Researcher: The site on large ribosomal subunit protein bL9 mixes nonpolar side chains with acidic ones and backbone groups, much of it on beta strands. A binder has to cover the greasy parts without leaving the polar ones unpaired. Ours is a 92-residue minibinder.

The target sequence is: MEVILLESIGKLGKLGDKVSVKGGFGRNYLVPQGKAVPATGDNVARFEERRAELEKAAADKLAAAQARAEQLNDLELSVVAKAGDEGKLFGSIGTRDIADAISGAGIAVEKSEVRLPAGVIRTIGEFDITVQLHPEVSAHLKLIVVAE

The starting binder is: SKLSPTERAKKIFALLARFENKIKDREFKKLMGKFIRRIFRKYGGRDISEEEFREMKEEVEKQLEKFREYLKKRGLEEDLKLLEELMEKVAQ

Here is the predicted structure of the unmutated complex.
């Protein structure tokens, strides 16, 4: 009998494969345990519809992240901060402060999406900010910290 | 007492940054941010001379006049009003 695999099964095949199996193995093991369905025209159509749905959902998430990145890329923001000797800030600027500044410019960004690998900002100057929107999508912007 | 040219430059940078934060039109906000970064690269984060300050102030005033024409052509009246206030403060 032919079945469509609903999961990867070792030497037999991977998810979505249509394979021939002995009828007892299919009827008494694979199908009752939800590991496969008979390869009928209806089951083939149902599986291909679900595959397309999953692929569409992933594509939609990627497209949404790309659209957010277009709003953020090449953005150049300035913040005013109190600084003392040699341009050292009295406080610091962290990921929350940067997310708030970006959101104040009309683009919603969460603190968890902002990357500061060198740690918080403690001086005036120009800083490269990375916003990680999706595993495959990041945005890059400039933050300028000026003295009050 | 009179402020140093470096201290006067810092006051201009603060004025520009505060203005950028008030801009309503997103495209104009991007243009202003790019200009601030360009000027900061040339004059910011270091001590500057009186001559460098004069050059910076002239460059800022020229660019703000270009932005005034830009805003007039696009009918961005709120941002235009704020820009004209900025131009007065920078001229001082």
């Amino acid at each position: 009998m032919e079945v469509i695999l609903l999961e990867s099964i070792g030497k037999l095949g991977k998810l979505g494969d249509k394979v021939s199996v002995k009828g007892g193995f299919g009827r008494n093991y694979l199908v009752p345990q939800g590991k496969a369905v008979p390869a009928t025209g209806d089951n083939v159509a149902r599986f291909e519809e679900r595959r397309a749905e999953l692929e569409k959902a992933a594509a939609d998430k990627l497209a949404a992240a790309q659209a957010r990145a277009e709003q953020l890329n090449d953005l150049e923001l300035s913040v005013v901060a109190k600084a003392g000797d040699e341009g050292k800030l009295f406080g610091s600027i962290g990921t929350r402060d940067i997310a708030d500044a970006i959101s104040g410019a009309g683009i919603a960004v969460e603190k968890s999406e902002v990357r500061l690998p060198a740690g918080v900002i403690r001086t005036i100057g120009e800083f490269d900010i990375t916003v990680q929107l999706h595993p495959e999508v990041s945005a890059h912007l400039k933050l300028i910290v000026v003295a009050e | 007492s009179k402020l140093s040219p470096t201290e006067r430059a810092k006051k201009i940078f603060a004025l520009l940054a505060r203005f950028e934060n008030k801009i309503k039109d997103r495209e104009f906000k991007k243009l202003m941010g790019k200009f601030i970064r360009r000027i900061f690269r040339k004059y910011g984060g270091r001590d500057i001379s009186e001559e460098e300050f004069r050059e910076m102030k002239e460059e800022v005033e020229k660019q703000l006049e270009k932005f005034r024409e830009y805003l007039k052509k696009r009918g961005l009246e709120e941002d235009l009003k704020l820009l004209e206030e900025l131009m007065e403060k920078v001229a001082q």

Modeller: All structures and binding changes here are a computer model's predictions rather than observations. Binder helix 1 meets target Ser78, Val80 and Val146. On helix 2, Phe40 covers target Ile144 and Val146, while Arg37 and Arg41 pair with target glutamates. Each candidate edits the parent sequence, meaning the best binder so far.

Researcher: What do Arg26Lys, Lys29Ser and Lys34Val do together?

Modeller: They give a large predicted loss. In the parent sequence, these helix 2 residues respectively graze target Gln71, rest on Ala105 and lie against Glu76. The candidate cannot be placed reliably, so its contacts are unknown and no single edit takes the blame.

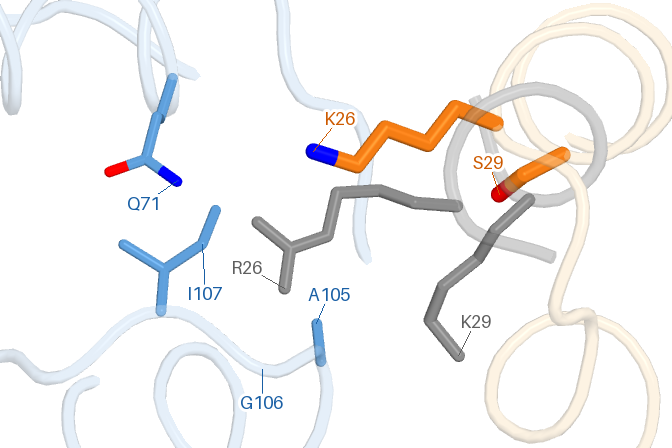
Arg26Lys and Lys29Ser, old side chains gray and new ones orange, with target Gln71, Ala105, Gly106 and Ile107 in blue. Only one of the repeated predictions is pictured each time, with dashes for its possible hydrogen bonds; some don't hold up in repeat predictions, and the text doesn't count them.

Researcher: And Arg26Tyr, Lys34Ile and Arg41Tyr?

Modeller: Also a large predicted loss, with no dependable binding geometry. Helix 2 gives up three positive charges, including the one forming Arg41's salt bridge to target Glu126. That may suit this acidic surface poorly.

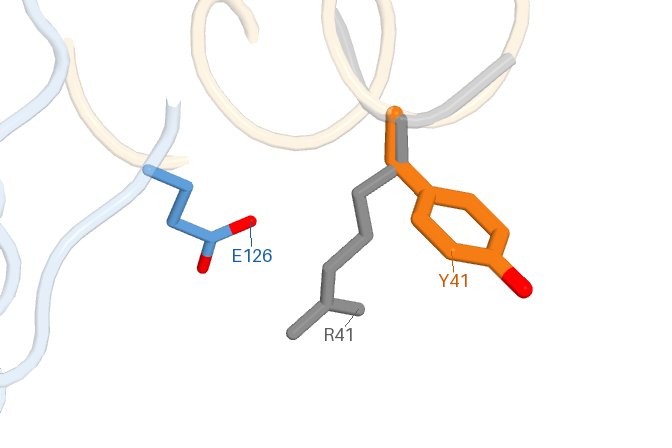
Arg41Tyr near target Glu126, overlaid on the parent's pose.

Researcher: What about Arg26Lys alone?

Modeller: It is predicted to be harmful, though less so. Arg26 only brushes target Gln71 and Ala105 through Ile107, yet with lysine the binder's placement becomes uncertain. Charge is retained, so arginine's reach or hydrogen-bonding capacity may matter.

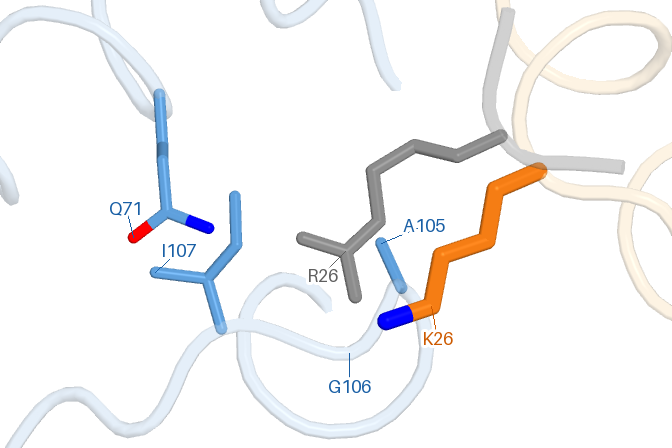
Arg26Lys beside target Gln71, Ala105, Gly106 and Ile107.

Researcher: How do Ala17Ser, Lys29Tyr and Ile36Gln fare?

Modeller: The predicted loss is large. Binder Ala17, on helix 1, sits lightly against target Val80 and Val146, and Ile36, on helix 2, against Ile144. Polar replacements may suit those nonpolar neighbours badly, or tyrosine may fit poorly by target Ala105. No trustworthy complex emerges to settle it.

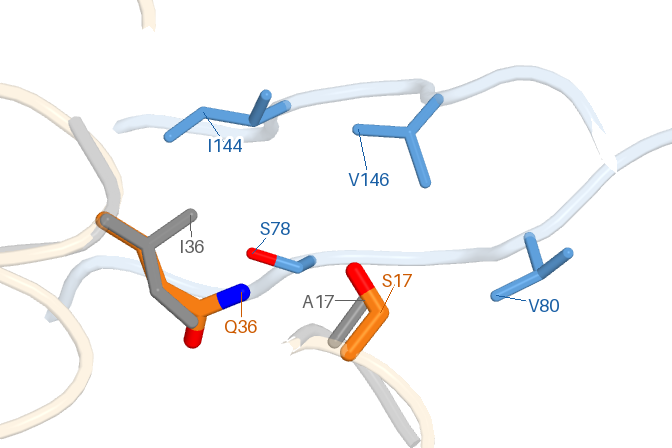
Ala17Ser and Ile36Gln on the parent's pose, with target Ser78, Val80, Ile144 and Val146.

Researcher: What happens with Gly33Asn?

Modeller: It is predicted to be very harmful. Gly33, on helix 2, just reaches target Glu76. The new arrangement is unresolved, but there may be little room for a side chain here.

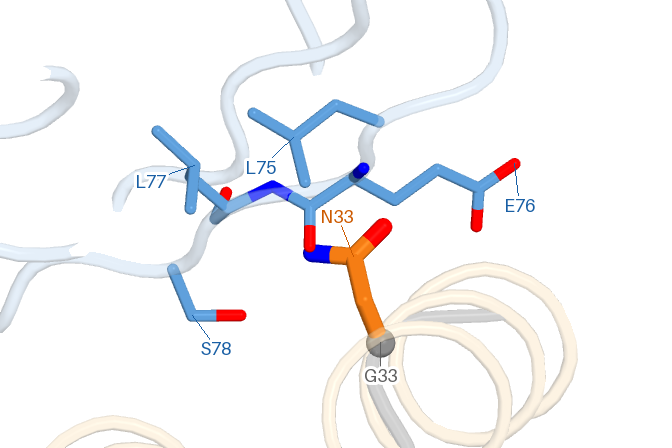
Gly33Asn on the parent's pose, facing target Leu75 through Ser78.

Researcher: And Lys10Glu?

Modeller: That is predicted to be harmless, but brings no gain and is not kept. On helix 1, lysine skims target Ala147 and glutamate settles against it. Charge seems to matter little here.

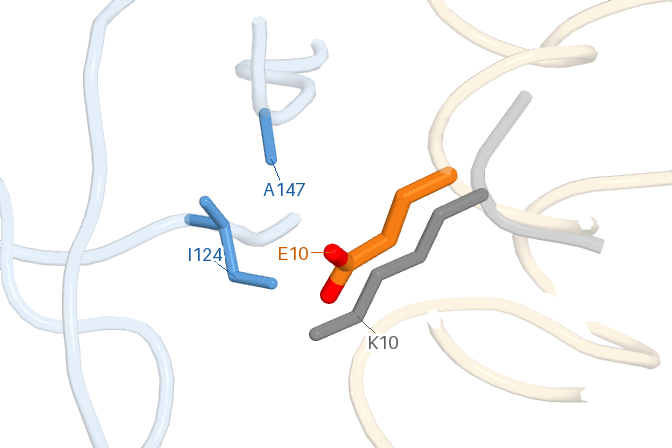
Lys10Glu with target Ile124 and Ala147.

Researcher: What of Ala14Ser, Arg26Glu and Gly33Glu?

Modeller: A large predicted loss follows, without a reliable placement. Ala14, on helix 1, lies near target Val80 and Val146, where serine adds polarity. The other edits reverse the charge at binder position 26 and put an acid near target Glu76. Any of these could contribute.

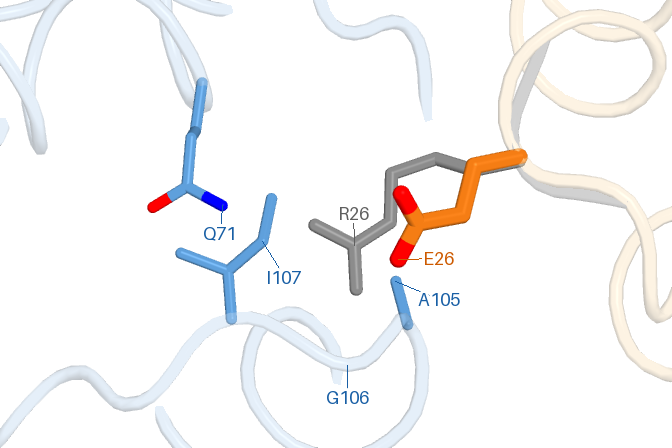
Arg26Glu on the parent's pose, near target Gln71 and Ala105 through Ile107.

Researcher: How does Lys30Leu compare?

Modeller: It is predicted to be very harmful. Lys30, on helix 2, has only glancing contact with target Gln71 and Leu75, and the candidate's placement is uncertain. Those contacts do not explain so large an effect.

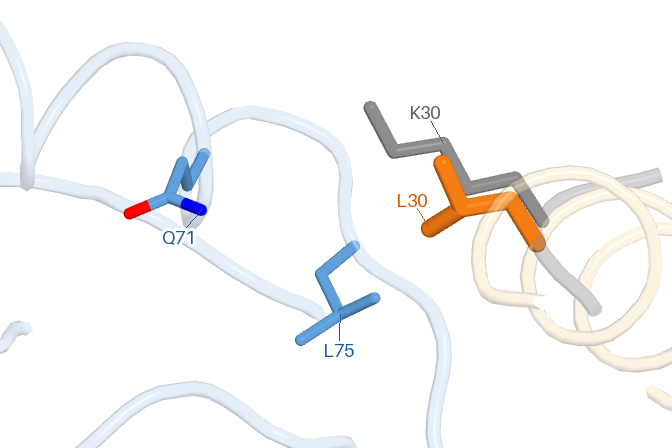
Lys30Leu beside target Gln71 and Leu75.

Researcher: And Phe40Tyr?

Modeller: Predicted binding is essentially unchanged, so phenylalanine stays. Both rings cover target Gly125, Ile144 and Val146, suggesting that the ring does the work and the hydroxyl adds little.

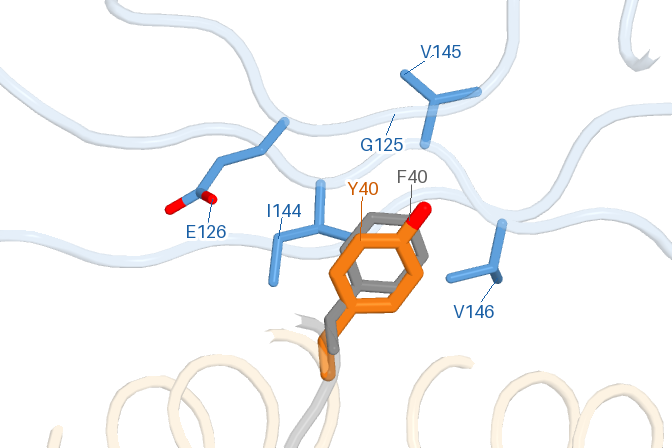
Phe40Tyr with target Gly125, Glu126 and Ile144 through Val146.

Researcher: What do Phe13Leu, Lys29Arg and Lys34Leu do?

Modeller: They bring a large predicted gain, and all three enter the parent sequence. Where Lys29 rested on target Ala105, Arg29 hydrogen-bonds to the backbone of target Glu76. Leu34 lies against Glu76 as lysine did, while Leu13, on helix 1, touches target Val146 less than phenylalanine did. Elsewhere, binder Lys10 settles onto target Ala147, and Arg37 loses its packing against Glu76 and its salt bridge to Glu126. The backbone bond plausibly helps, but this candidate cannot separate the edits.

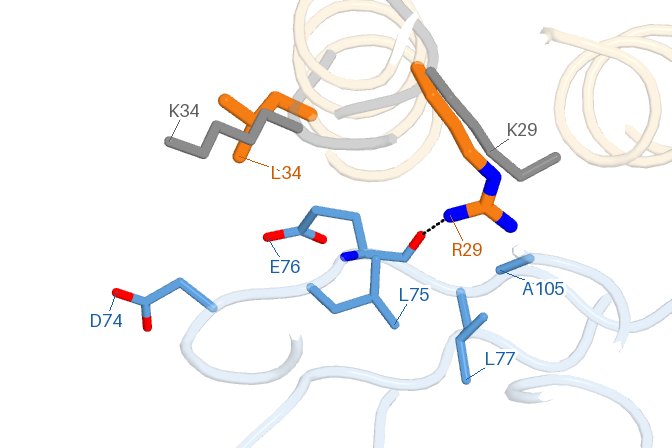
Lys29Arg and Lys34Leu with target Asp74 through Leu77 and Ala105.

Researcher: On that parent sequence, what about Arg26Asp?

Modeller: The result is a large predicted loss. Arg26 grazes target Gln71, whereas aspartate grazes Ala105. Binder Arg29 also shifts its hydrogen bond from the backbone of target Glu76 to that of Ala105. An acid one helical turn away may divert that arginine, although the lysine result suggests that position 26 needs more than the appropriate charge.

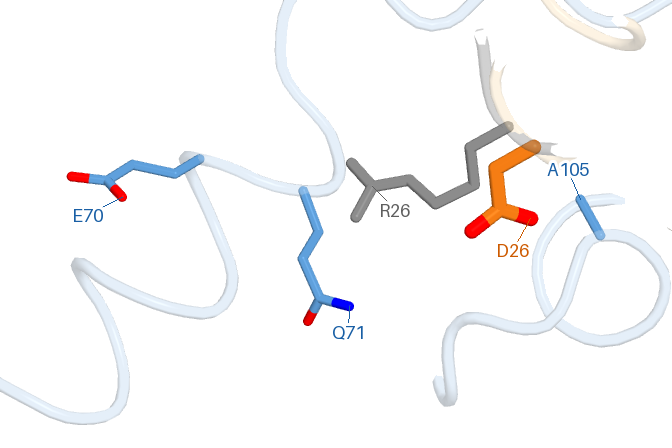
Arg26Asp near target Glu70, Gln71 and Ala105.

Researcher: And Glu20Phe?

Modeller: It is predicted to be very harmful. Glu20, on helix 1, hydrogen-bonds to both the side chain and backbone of target Ser78. Phenylalanine lies across Glu76, Leu77 and Ser78 but can make neither bond. Binder Arg26 gains a backbone bond to target Gln71, and Ile36 closes on Ile144, yet these apparently cannot replace the lost polar pairing.

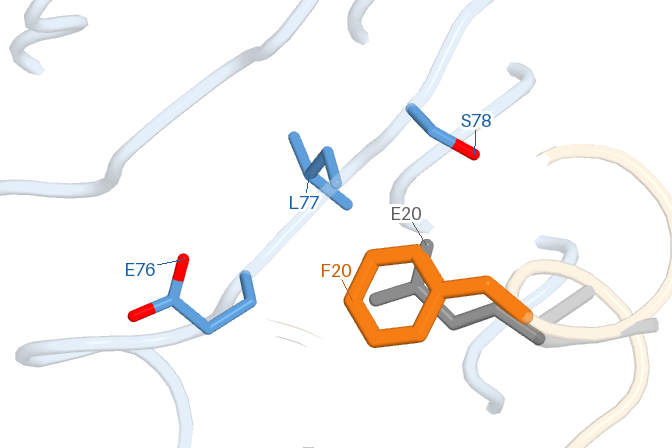
Glu20Phe with target Glu76, Leu77 and Ser78.

Researcher: What does Gly33Arg give?

Modeller: A large predicted loss, and no credible complex. Arginine might seem a natural partner for nearby target Glu76, but neutral asparagine fares badly too, as does the candidate containing glutamate. Lack of space would fit all three.

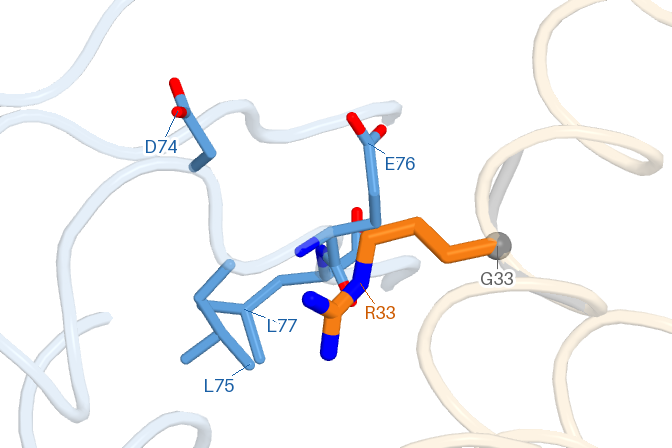
Gly33Arg on the parent's pose, facing target Asp74 through Leu77.

Researcher: How about Ile36Leu?

Modeller: It is predicted to be helpful and is carried forward. Isoleucine only skims target Ser78 and Ile144, while leucine nestles against Ile144. Moving the branch outward probably improves the nonpolar fit. The backbone of binder Ala17 also gains a hydrogen bond to target Ser78, although Glu20 now lies against the similarly charged target Glu76.

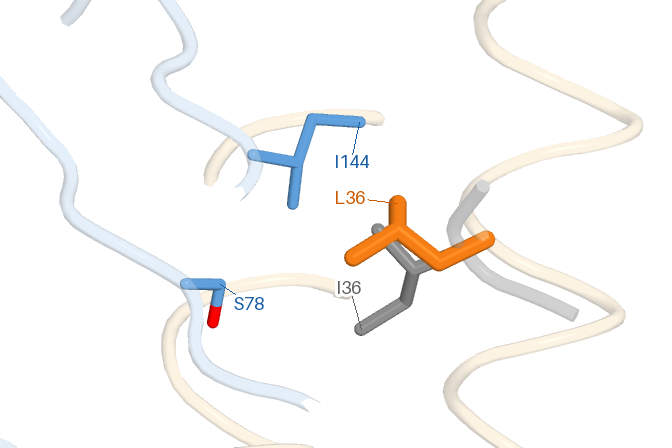
Ile36Leu beside target Ser78 and Ile144.

Researcher: What happens with Arg29Lys?

Modeller: This reversal gives a predicted loss. Lysine leans on target Leu75 instead of bonding to the Glu76 backbone, and binder Ala17 and Glu20 each lose a hydrogen bond to target Ser78. This isolated edit supports a role for Arg29 in the earlier gain.

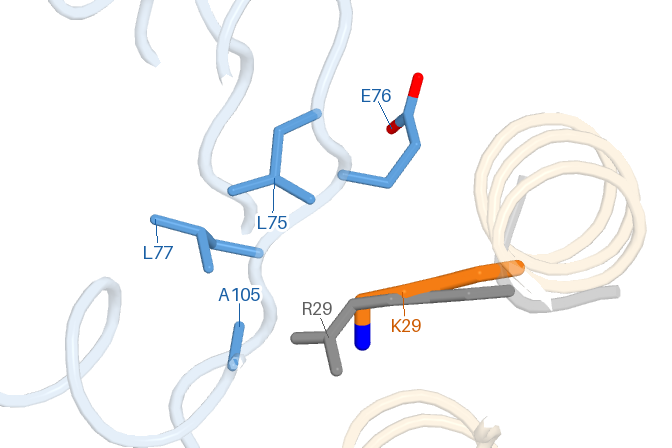
Arg29Lys with target Leu75, Glu76, Leu77 and Ala105.

Researcher: And Arg29Tyr, Arg37Lys and Arg41His?

Modeller: Together they are predicted to be very harmful. These arginines respectively supply the bond to the target Glu76 backbone and salt bridges to Glu76 and Glu126. Without them the binder has no reliable position, perhaps because several polar anchors change at once.

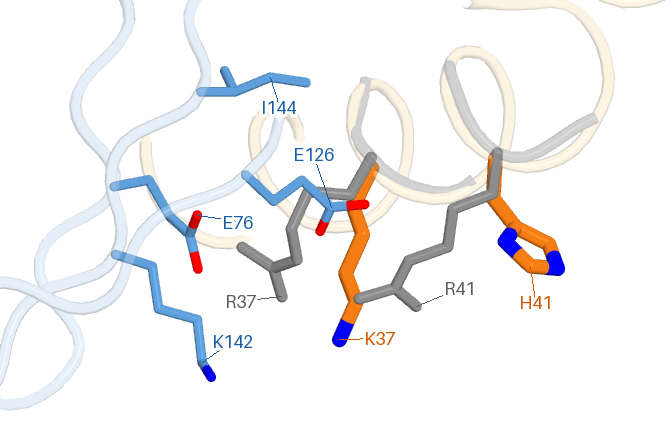
Arg37Lys and Arg41His on the parent's pose, with target Glu76, Glu126, Lys142 and Ile144.

Researcher: What about Arg37Ser by itself?

Modeller: The predicted loss is large. Arg37 forms a salt bridge with target Glu76 and lies against Glu126. Serine hydrogen-bonds to both, but offers no positive charge between the two acids, which probably matters. Binder Arg18 also loses its salt bridge to target Glu148.

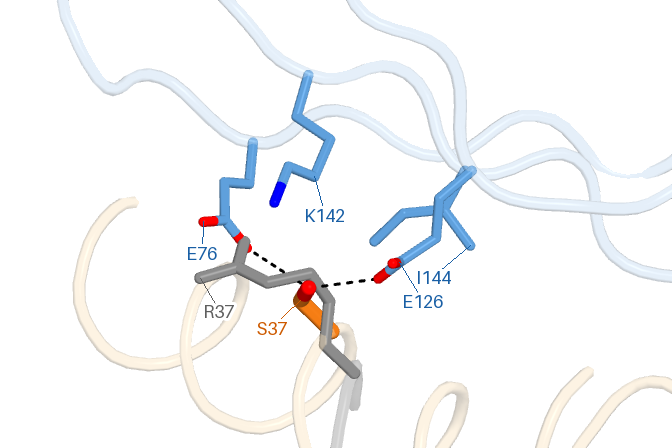
Arg37Ser with target Glu76, Glu126, Lys142 and Ile144.

Researcher: And Lys24Ile?

Modeller: It gives a predicted gain and is kept. Neither side chain at this binder loop position touches the target consistently, so direct contacts do not explain it. Elsewhere, binder Asn21 settles against target Ser78, and Arg29 and Lys30 against Glu76. Binder Glu20 loses its close charge opposition with Glu76, while it and Ala17 each give up a bond to Ser78. The loop may subtly alter how the helices sit.

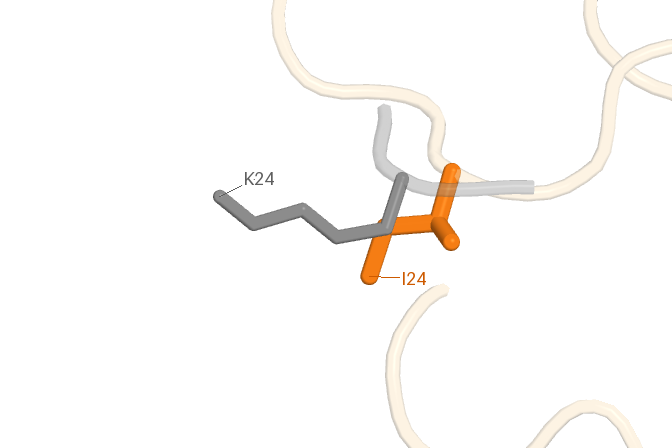
Lys24Ile, with no target residue close enough to draw.

Researcher: Which design comes out best overall?

Modeller: The one carrying Phe13Leu, Lys24Ile, Lys29Arg, Lys34Leu and Ile36Leu. It shows a large predicted gain over the start, with a confidently modelled interface.

Its sequence is: SKLSPTERAKKILALLARFENKIIDREFRKLMGLFLRRIFRKYGGRDISEEEFREMKEEVEKQLEKFREYLKKRGLEEDLKLLEELMEKVAQ

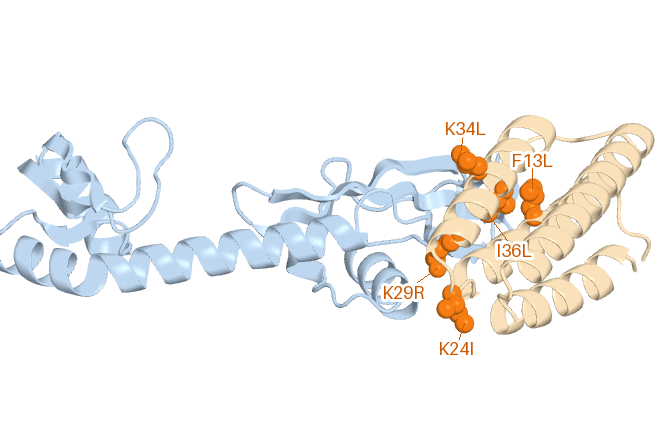
The final complex, with the target pale blue, the binder pale orange and side chains that differ from the start as orange spheres.

Researcher: So what does this target want from a binder?

Modeller: The predictions favor a nonpolar patch flanked by polar anchors. Binder Leu36 and an aromatic ring at position 40 cover the target's Ile144 and Val146 patch. Binder Glu20 and Asn21 hydrogen-bond to target Ser78, while Arg26 and Arg29 reach the target backbone at Gln71 and Glu76. Binder Arg37 lies against target Glu76 and Glu126 and bonds to the backbone at Leu77 and Lys142. Binder Arg41 and Arg18 form salt bridges with target Glu126 and Glu148, though neither is edited alone.

They also favor keeping binder Gly33 and Lys30, with isoleucine at loop position 24. They disfavor adding a side chain at 33, replacing arginine at 26, 29 or 37, and trading Glu20's hydrogen bonds for nonpolar bulk.